# Mutations at the interface between a nanobody and BlaR1

The target was a 72-residue portion of BlaR1, the beta-lactamase regulatory sensor-transducer from Bacillales. The site comprised a strand and a neighbouring helix. The binder was a 121-residue nanobody, numbered sequentially along its chain rather than by an antibody scheme. All structures and binding outcomes were computed predictions, and none was measured.

Target sequence: MIKKNEKYELYGKTGTGIVNGKYNNGWFVGYVITNHDKYYFATHLSDGNPSGKNAELISEKILKEMGVLNGQ

Starting nanobody: QVQLVESGGGLVQAGGSLRLSCAASGYTGGIISTGWFRQAPGKEREGVAAMYSDVVFVLYADSVKGRFTISRDKGKNTVYLQMDSLKPEDTATYYCAAVYRTRGGTERTQWGQGTQVTVSS

Structure prediction before any mutation:
């Protein structure tokens, strides 16, 4: 479990690919449970700061923007 | 303005397949994400699948995971929903929706008019 609050529970796993001592890609695969439904999602980053942690943070931002995390 | 047109709905037997299309026209350079939603009679509209334009992000509702696949054409503003192993409980009106940024910087959501999917037992 990554996060839990009154609106949702977020679960998942990150991974960071390192090539020549540098972050090369990041991913986060998980699911979110709301009061009414369950969603599966995946995020993959290969540019910028492509770590698994950043893939997780971006996934949370996207889920919030889509309204998934508001329980509706 | 963005305009969305759904197509590909119809009547199909359980276990069958359909492919829905959502074609966007107008100002499409600001599209941030496109999603599919569905609504059965007497139920609230629910999200089914979504994808973002700028990052590799896909999302599926639990009820359709492994059976439905969202995708898009490069260079065309068309998003697809491939629906396999259809069940009677998938019967609904299917809508696409796009979140886009206007040239003035405001974010808006545009909905299509919907296409009916009916799955017989």
């Amino acid at each position: 479990m990554i996060k839990k609050n009154e609106k949702y529970e977020l679960y998942g796993k990150t991974g960071t690919g390192i090539v020549n001592g540098k972050y090369n890609n990041g991913w986060f695969v998980g699911y979110v449970i709301t009061n009414h439904d369950k969603y599966y999602f995946a995020t993959h980053l290969s540019d910028g700061n492509p770590s698994g942690k950043n893939a997780e943070l971006i996934s949370e931002k996207i889920l919030k923007e889509m309204g998934v995390l508001n329980g509706q | 303005q963005v305009q969305l047109v759904e197509s590909g709905g119809g009547l199909v037997q359980a276990g069958g397949s359909l492919r829905l299309s959502c074609a966007a026209s107008g100002y499409t350079g600001g599209i941030i994400s496109t999603g599919w939603f569905r609504q059965a009679p007497g139920k609230e509209r629910e999200g089914v699948a979504a994808m973002y334009s700028d990052v590799v992000f896909v999302l599926y509702a639990d009820s359709v995971k492994g059976r439905f696949t969202i995708s898009r054409d490069k260079g065309k503003n068309t998003v697809y929903l491939q629906m396999d192993s259809l069940k009677p409980e998938d019967t609904a009106t299917y809508y696409c929706a796009a979140v886009y940024r206007t040239r003035g910087g405001t974010e808006r959501t545009q909905w299509g008019q919907g296409t009916q999917v009916t799955v017989s037992s």

In the starting model, the nanobody's CDR2 and adjoining framework ran alongside the target strand from Lys38 to His44, held by backbone hydrogen bonds. CDR2 side chains also reached the target helix at Ile62, Leu63, Glu65 and Met66. Each trial introduced one nanobody mutation into the best design so far and was compared with that design.

## CDR2 beside the strand and CDR1 beside the helix

In the first trial, mutating CDR2 leucine 59 to arginine was predicted to be severely damaging. Leucine had rested against the target's Tyr39 and Phe41, whereas the arginine variant could not be placed reliably on the target. A long, charged side chain probably suited this nonpolar surface poorly.

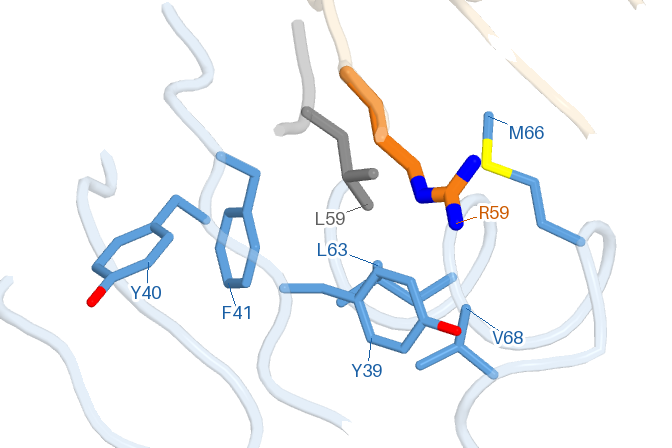
Leucine 59 to arginine near target Tyr39, Phe41 and Met66, with the old side chain in gray, the new one in orange and target residues in blue. Only one of the repeated predictions is pictured each time, with dashes for its possible hydrogen bonds; only those that persist from model to model count as bonds in the text.

Changing serine 33 to tyrosine in CDR1 was predicted to be advantageous. Serine had made no consistent contact, but tyrosine reached the target's Met66. Aromatic rings pack well against methionine, which may explain the gain. This variant became the best design so far.

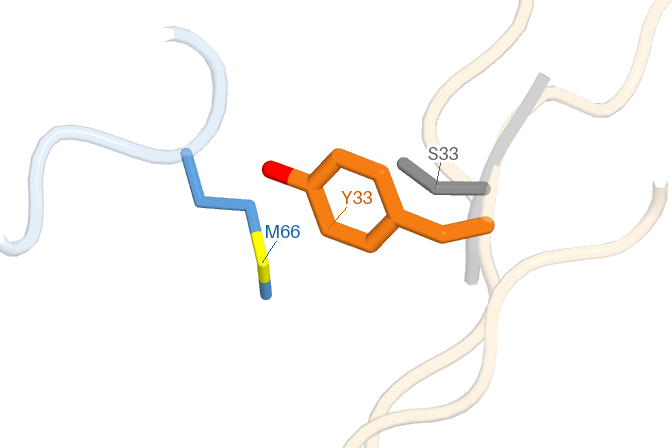
Serine 33 to tyrosine beside target Met66.

The next trial, tyrosine 33 to leucine, was predicted to be damaging. Leucine still touched the target's Met66, and nanobody Leu59 gained contacts with target Phe41 and Met66. The contacts alone did not explain the decline, although a flat ring may cover methionine better than a branched chain does. Tyr33 was retained.

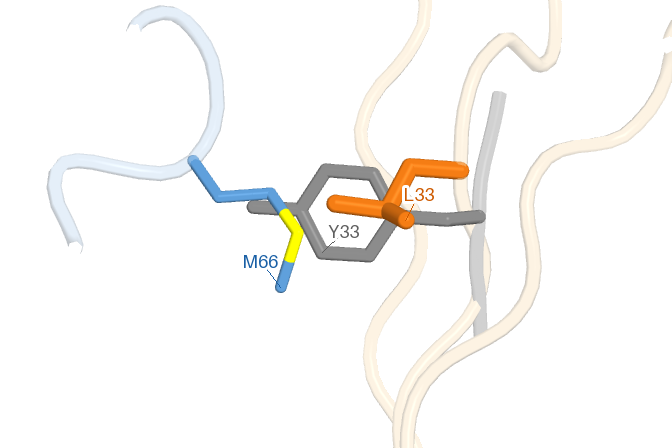
Tyrosine 33 to leucine beside target Met66.

## CDR2 between the strand and the helix

Severe damage was predicted when phenylalanine 57 was mutated to lysine. The ring had bridged Phe41 on the target strand and Ile62, Leu63 and Met66 on the helix. With lysine, no dependable binding arrangement emerged, plausibly because burying a charge among these hydrophobic residues is costly.

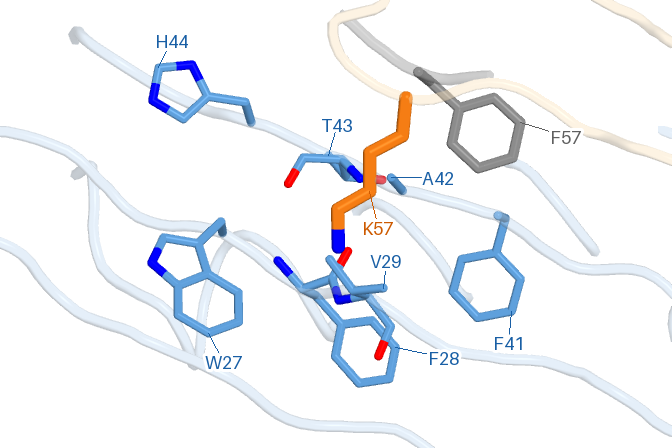
Phenylalanine 57 to lysine, laid onto the earlier design's pose, near target Phe41, Ala42, Thr43 and His44.

Mutating phenylalanine 57 to isoleucine was also predicted to be highly damaging. The position remained hydrophobic, yet the modelled complex was again uncertain. This suggested that the pocket required reach and shape that a shorter side chain, branched near the backbone, could not supply. Phe57 stayed.

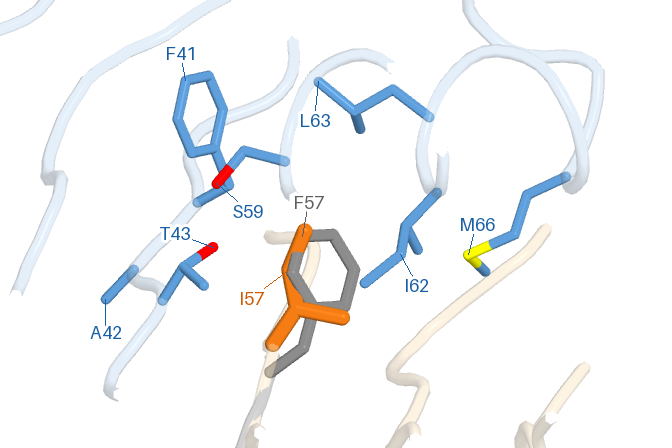
Phenylalanine 57 to isoleucine among target Phe41, Ile62, Leu63 and Met66.

Tyrosine 52 to alanine, also in CDR2, was predicted to be tolerated, with essentially no change. Tyrosine had lain against the target's Ile62 and Met66 and hydrogen-bonded to Glu65, while alanine only grazed Ile62. Nanobody Tyr33, however, gained packing against target Glu65 and hydrogen bonds to the backbone of Glu65 and Met66, which may have compensated. The mutation was not carried forward.

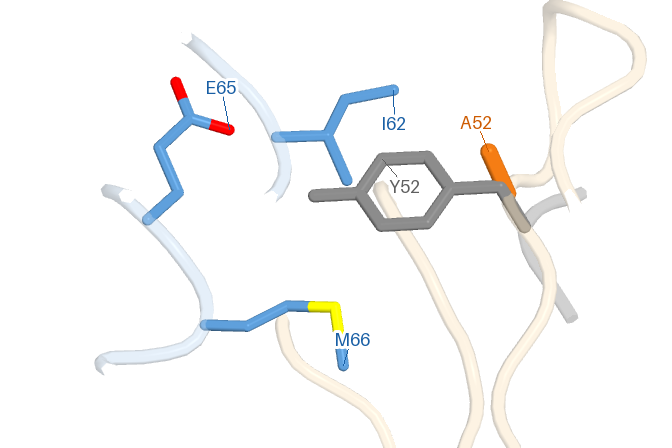
Tyrosine 52 to alanine near target Ile62, Glu65 and Met66.

The mutation of tyrosine 52 to phenylalanine was predicted to be damaging. The ring remained against the target's Ile62, but the Met66 contact and the hydrogen bond to Glu65 disappeared. Since alanine had been tolerated, that bond was not indispensable. Phenylalanine may have lost it while still occupying the space that Tyr33 needed to compensate. Tyr52 was kept.

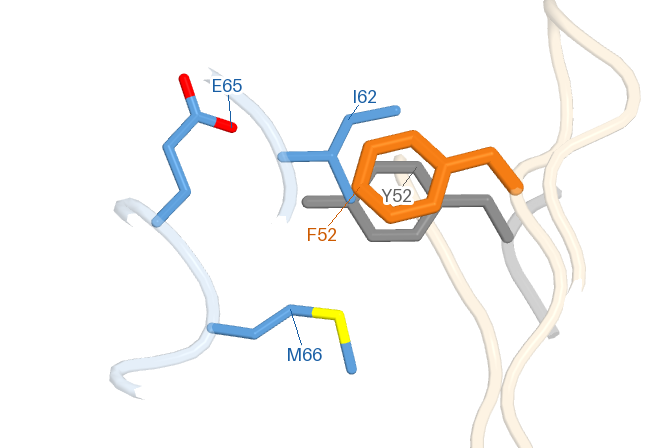
Tyrosine 52 to phenylalanine near target Ile62, Glu65 and Met66.

## CDR1 against the helix

Replacing tyrosine 33 with glutamate was predicted to be strongly damaging. Tyrosine had covered the target's Met66, but the glutamate variant gave no trustworthy model of the complex. A carboxylate is a poor partner for methionine and may also have been repelled by the target's nearby Glu65.

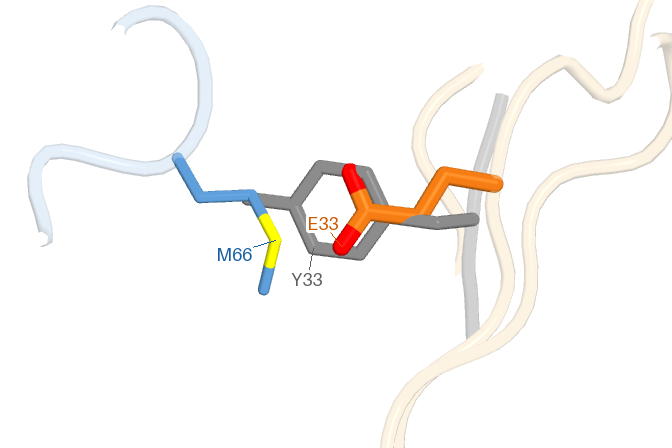
Tyrosine 33 to glutamate beside target Met66.

For tyrosine 33 to threonine, the prediction was likewise severely damaging. Close packing on the target's Met66 dwindled to a marginal touch, consistent with a side chain too short to cover it. That loss did not fully explain the size of the effect, because the original serine had also lacked steady contact. Tyr33 remained in place.

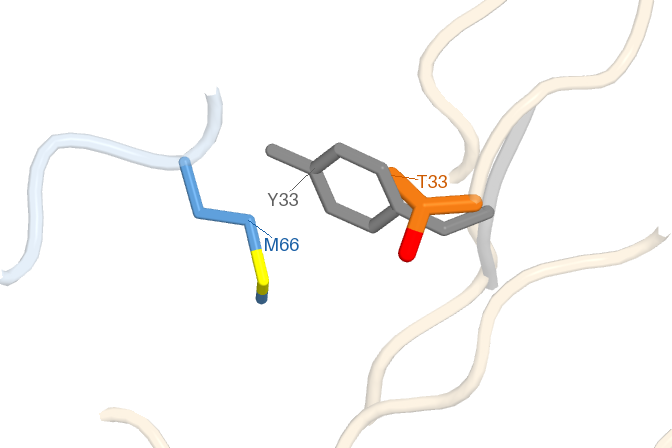
Tyrosine 33 to threonine beside target Met66.

## The CDR2 strand and its flanks

Mutating valine 58 to tryptophan was predicted to be damaging, and was not adopted. Both residues formed a backbone hydrogen bond with the target's Ala42, so the larger side chain added no contact. Meanwhile, nanobody Phe57 lost touch with target Leu63, suggesting that the extra bulk had disturbed its neighbour's fit.

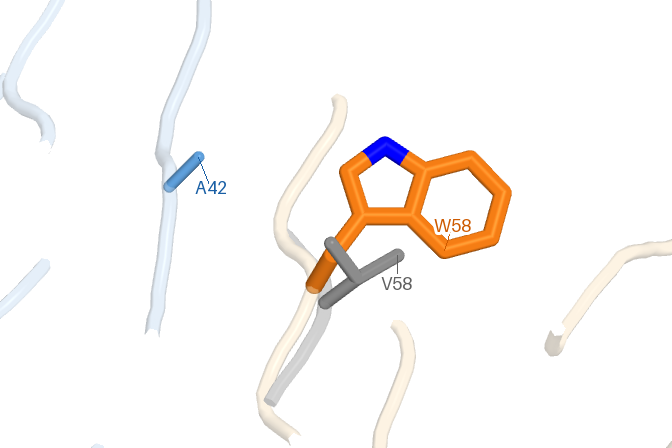
Valine 58 to tryptophan beside target Ala42.

Alanine 50 to valine was predicted to be tolerated, leaving the outcome about the same. A glancing contact with the target's Met66 became fuller packing, and nanobody Leu59 gained contact with target Phe41. There was apparently room for a slightly larger nonpolar group, but filling it brought no clear benefit. Ala50 was retained.

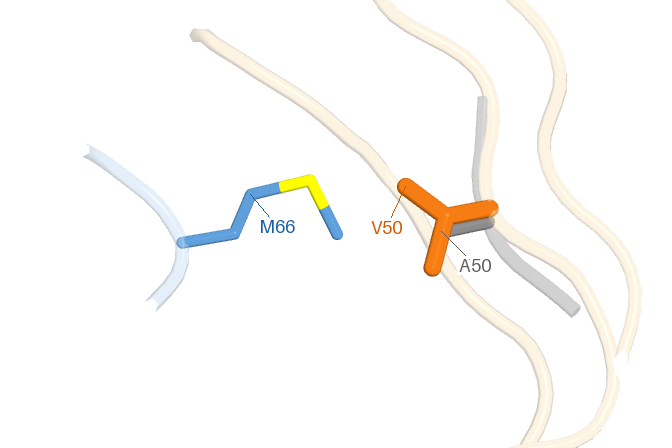
Alanine 50 to valine beside target Met66.

Phenylalanine 57 to methionine was predicted to be damaging, though less so than lysine or isoleucine. Methionine kept the contacts with the target's Phe41, Ile62 and Leu63 and added Thr43 and Ser59, but lost Met66. Elsewhere, nanobody Val55 reached target Ile58 and nanobody Leu59 reached target Phe41, while nanobody Val56 stopped packing against target His44. The flexible chain seemed able to enter the pocket without filling it as a rigid ring did, and Phe57 stayed.

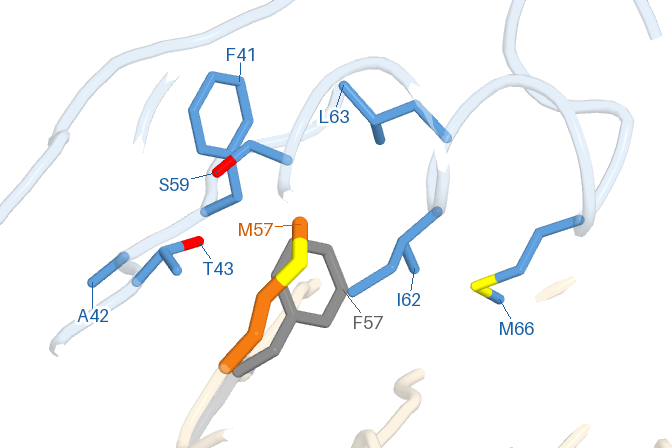
Phenylalanine 57 to methionine among target Phe41, Thr43, Ser59, Ile62, Leu63 and Met66.

A trial of leucine 59 to tryptophan was predicted to be severely damaging. In the best design so far, leucine packed against the target's Tyr39. The tryptophan variant had no well-defined position on the target, possibly because its large ring system could not fit beside the paired strands.

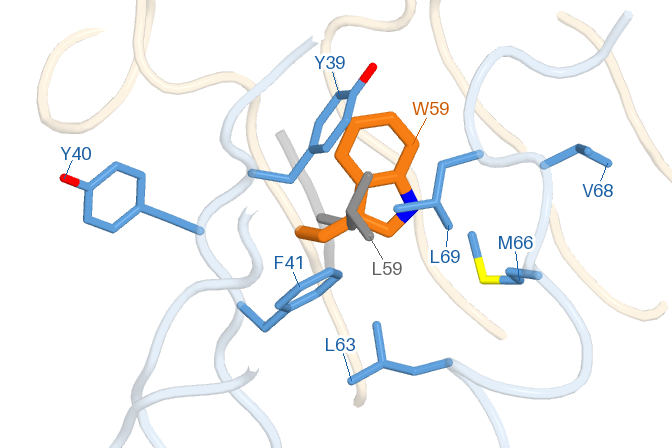
Leucine 59 to tryptophan near target Tyr39, Phe41, Met66 and Val68.

Mutating leucine 59 to phenylalanine was also predicted to be highly damaging. Leucine's fit against the target's Tyr39 again gave way to an unreliable model. Even this smaller aromatic side chain appeared unsuitable, pointing to a restriction on size or shape as well as polarity. Leu59 was kept.

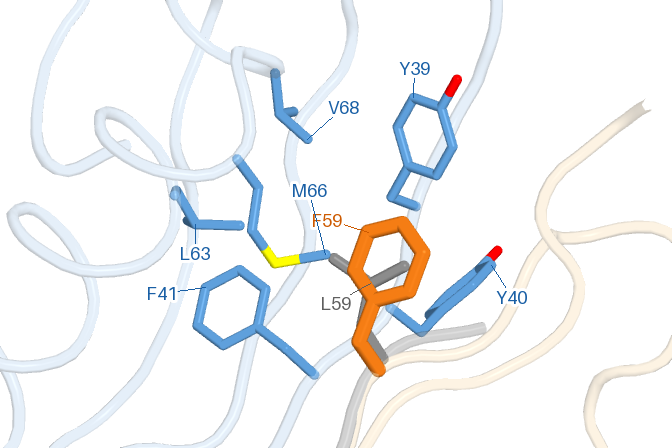
Leucine 59 to phenylalanine near target Tyr39, Phe41, Met66 and Val68.

Changing valine 56 to aspartate was predicted to be strongly advantageous. Like valine, aspartate packed against the target's His44 and shared a backbone hydrogen bond with it. Nanobody Val55 gained contact with target Ile62, while nanobody Asp62 lost its hydrogen bond to the side chain of target Tyr40. These modest shifts did not readily explain so large a gain. Aspartate may have complemented the histidine electrostatically or favored the local CDR2 turn, but neither was established. This variant became the best design so far.

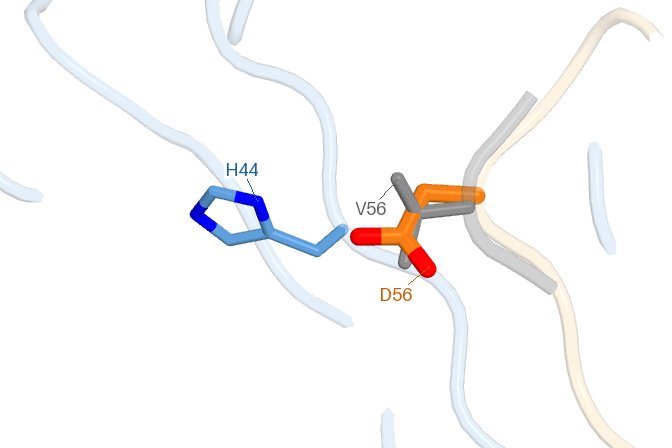
Valine 56 to aspartate beside target His44.

In this new background, leucine 59 to lysine was predicted to be severely damaging. Leucine had still rested on the target's Tyr39, whereas lysine left the binding arrangement unresolved. Every replacement tried here was either charged or aromatic, and the results together suggested a snug, nonpolar space. Leu59 was again retained.

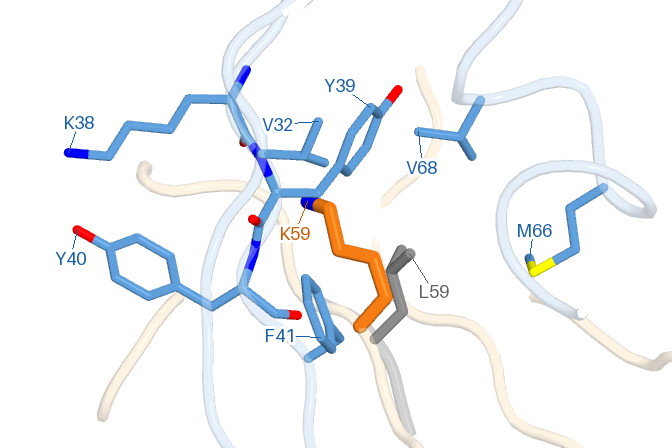
Leucine 59 to lysine, laid onto the earlier design's pose, near target Tyr39, Phe41, Met66 and Val68.

## The CDR1 edge of the interface

Isoleucine 32 to valine was predicted to be tolerated, with no appreciable change. Both side chains only brushed the target's Glu65, so removing a little bulk at this peripheral position probably mattered little. The mutation was not carried forward.

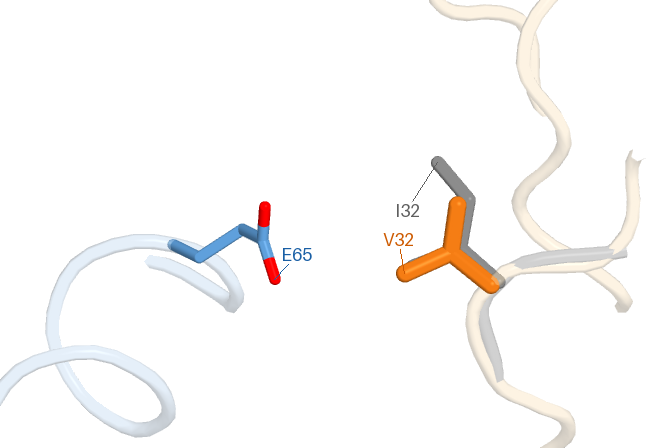
Isoleucine 32 to valine near target Glu65.

## The resulting design and the target's preferences

The best design overall combined serine 33 to tyrosine with valine 56 to aspartate. Its interface was modelled with confidence, and it was predicted to bind far better than the starting nanobody.

Final nanobody: QVQLVESGGGLVQAGGSLRLSCAASGYTGGIIYTGWFRQAPGKEREGVAAMYSDVDFVLYADSVKGRFTISRDKGKNTVYLQMDSLKPEDTATYYCAAVYRTRGGTERTQWGQGTQVTVSS

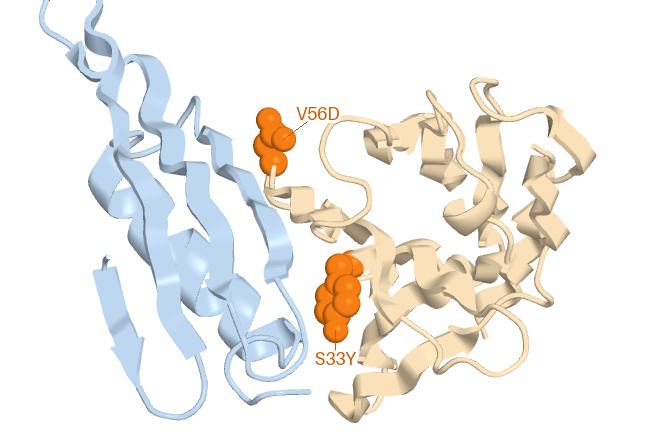
The whole final complex, with the target in pale blue, the nanobody in pale orange and the mutated Tyr33 and Asp56 side chains as orange spheres.

The predictions favored a binder that paired with the target strand while covering the hydrophobic surface between that strand and the helix. Nanobody positions 56, 58, 60 and 62 supplied backbone hydrogen bonds to the target's His44, Ala42, Tyr40 and Lys38, respectively. Among the side chains tried, the preferred ones were phenylalanine at 57 between target Phe41 and the helix, leucine at 59 against target Tyr39, tyrosine at 33 over target Met66, and aspartate at 56 beside target His44.

There was more latitude at nanobody positions 32 and 50, which accepted valine, and at 52, which accepted alanine but was poorer with phenylalanine. The predictions argued against charge at 33, 57 and 59, nonaromatic replacements at 33 and 57, aromatic rings at 59 and tryptophan at 58. Overall, they favored side chains closely matched in shape to the hydrophobic core, with an acidic residue at the histidine end of the target strand.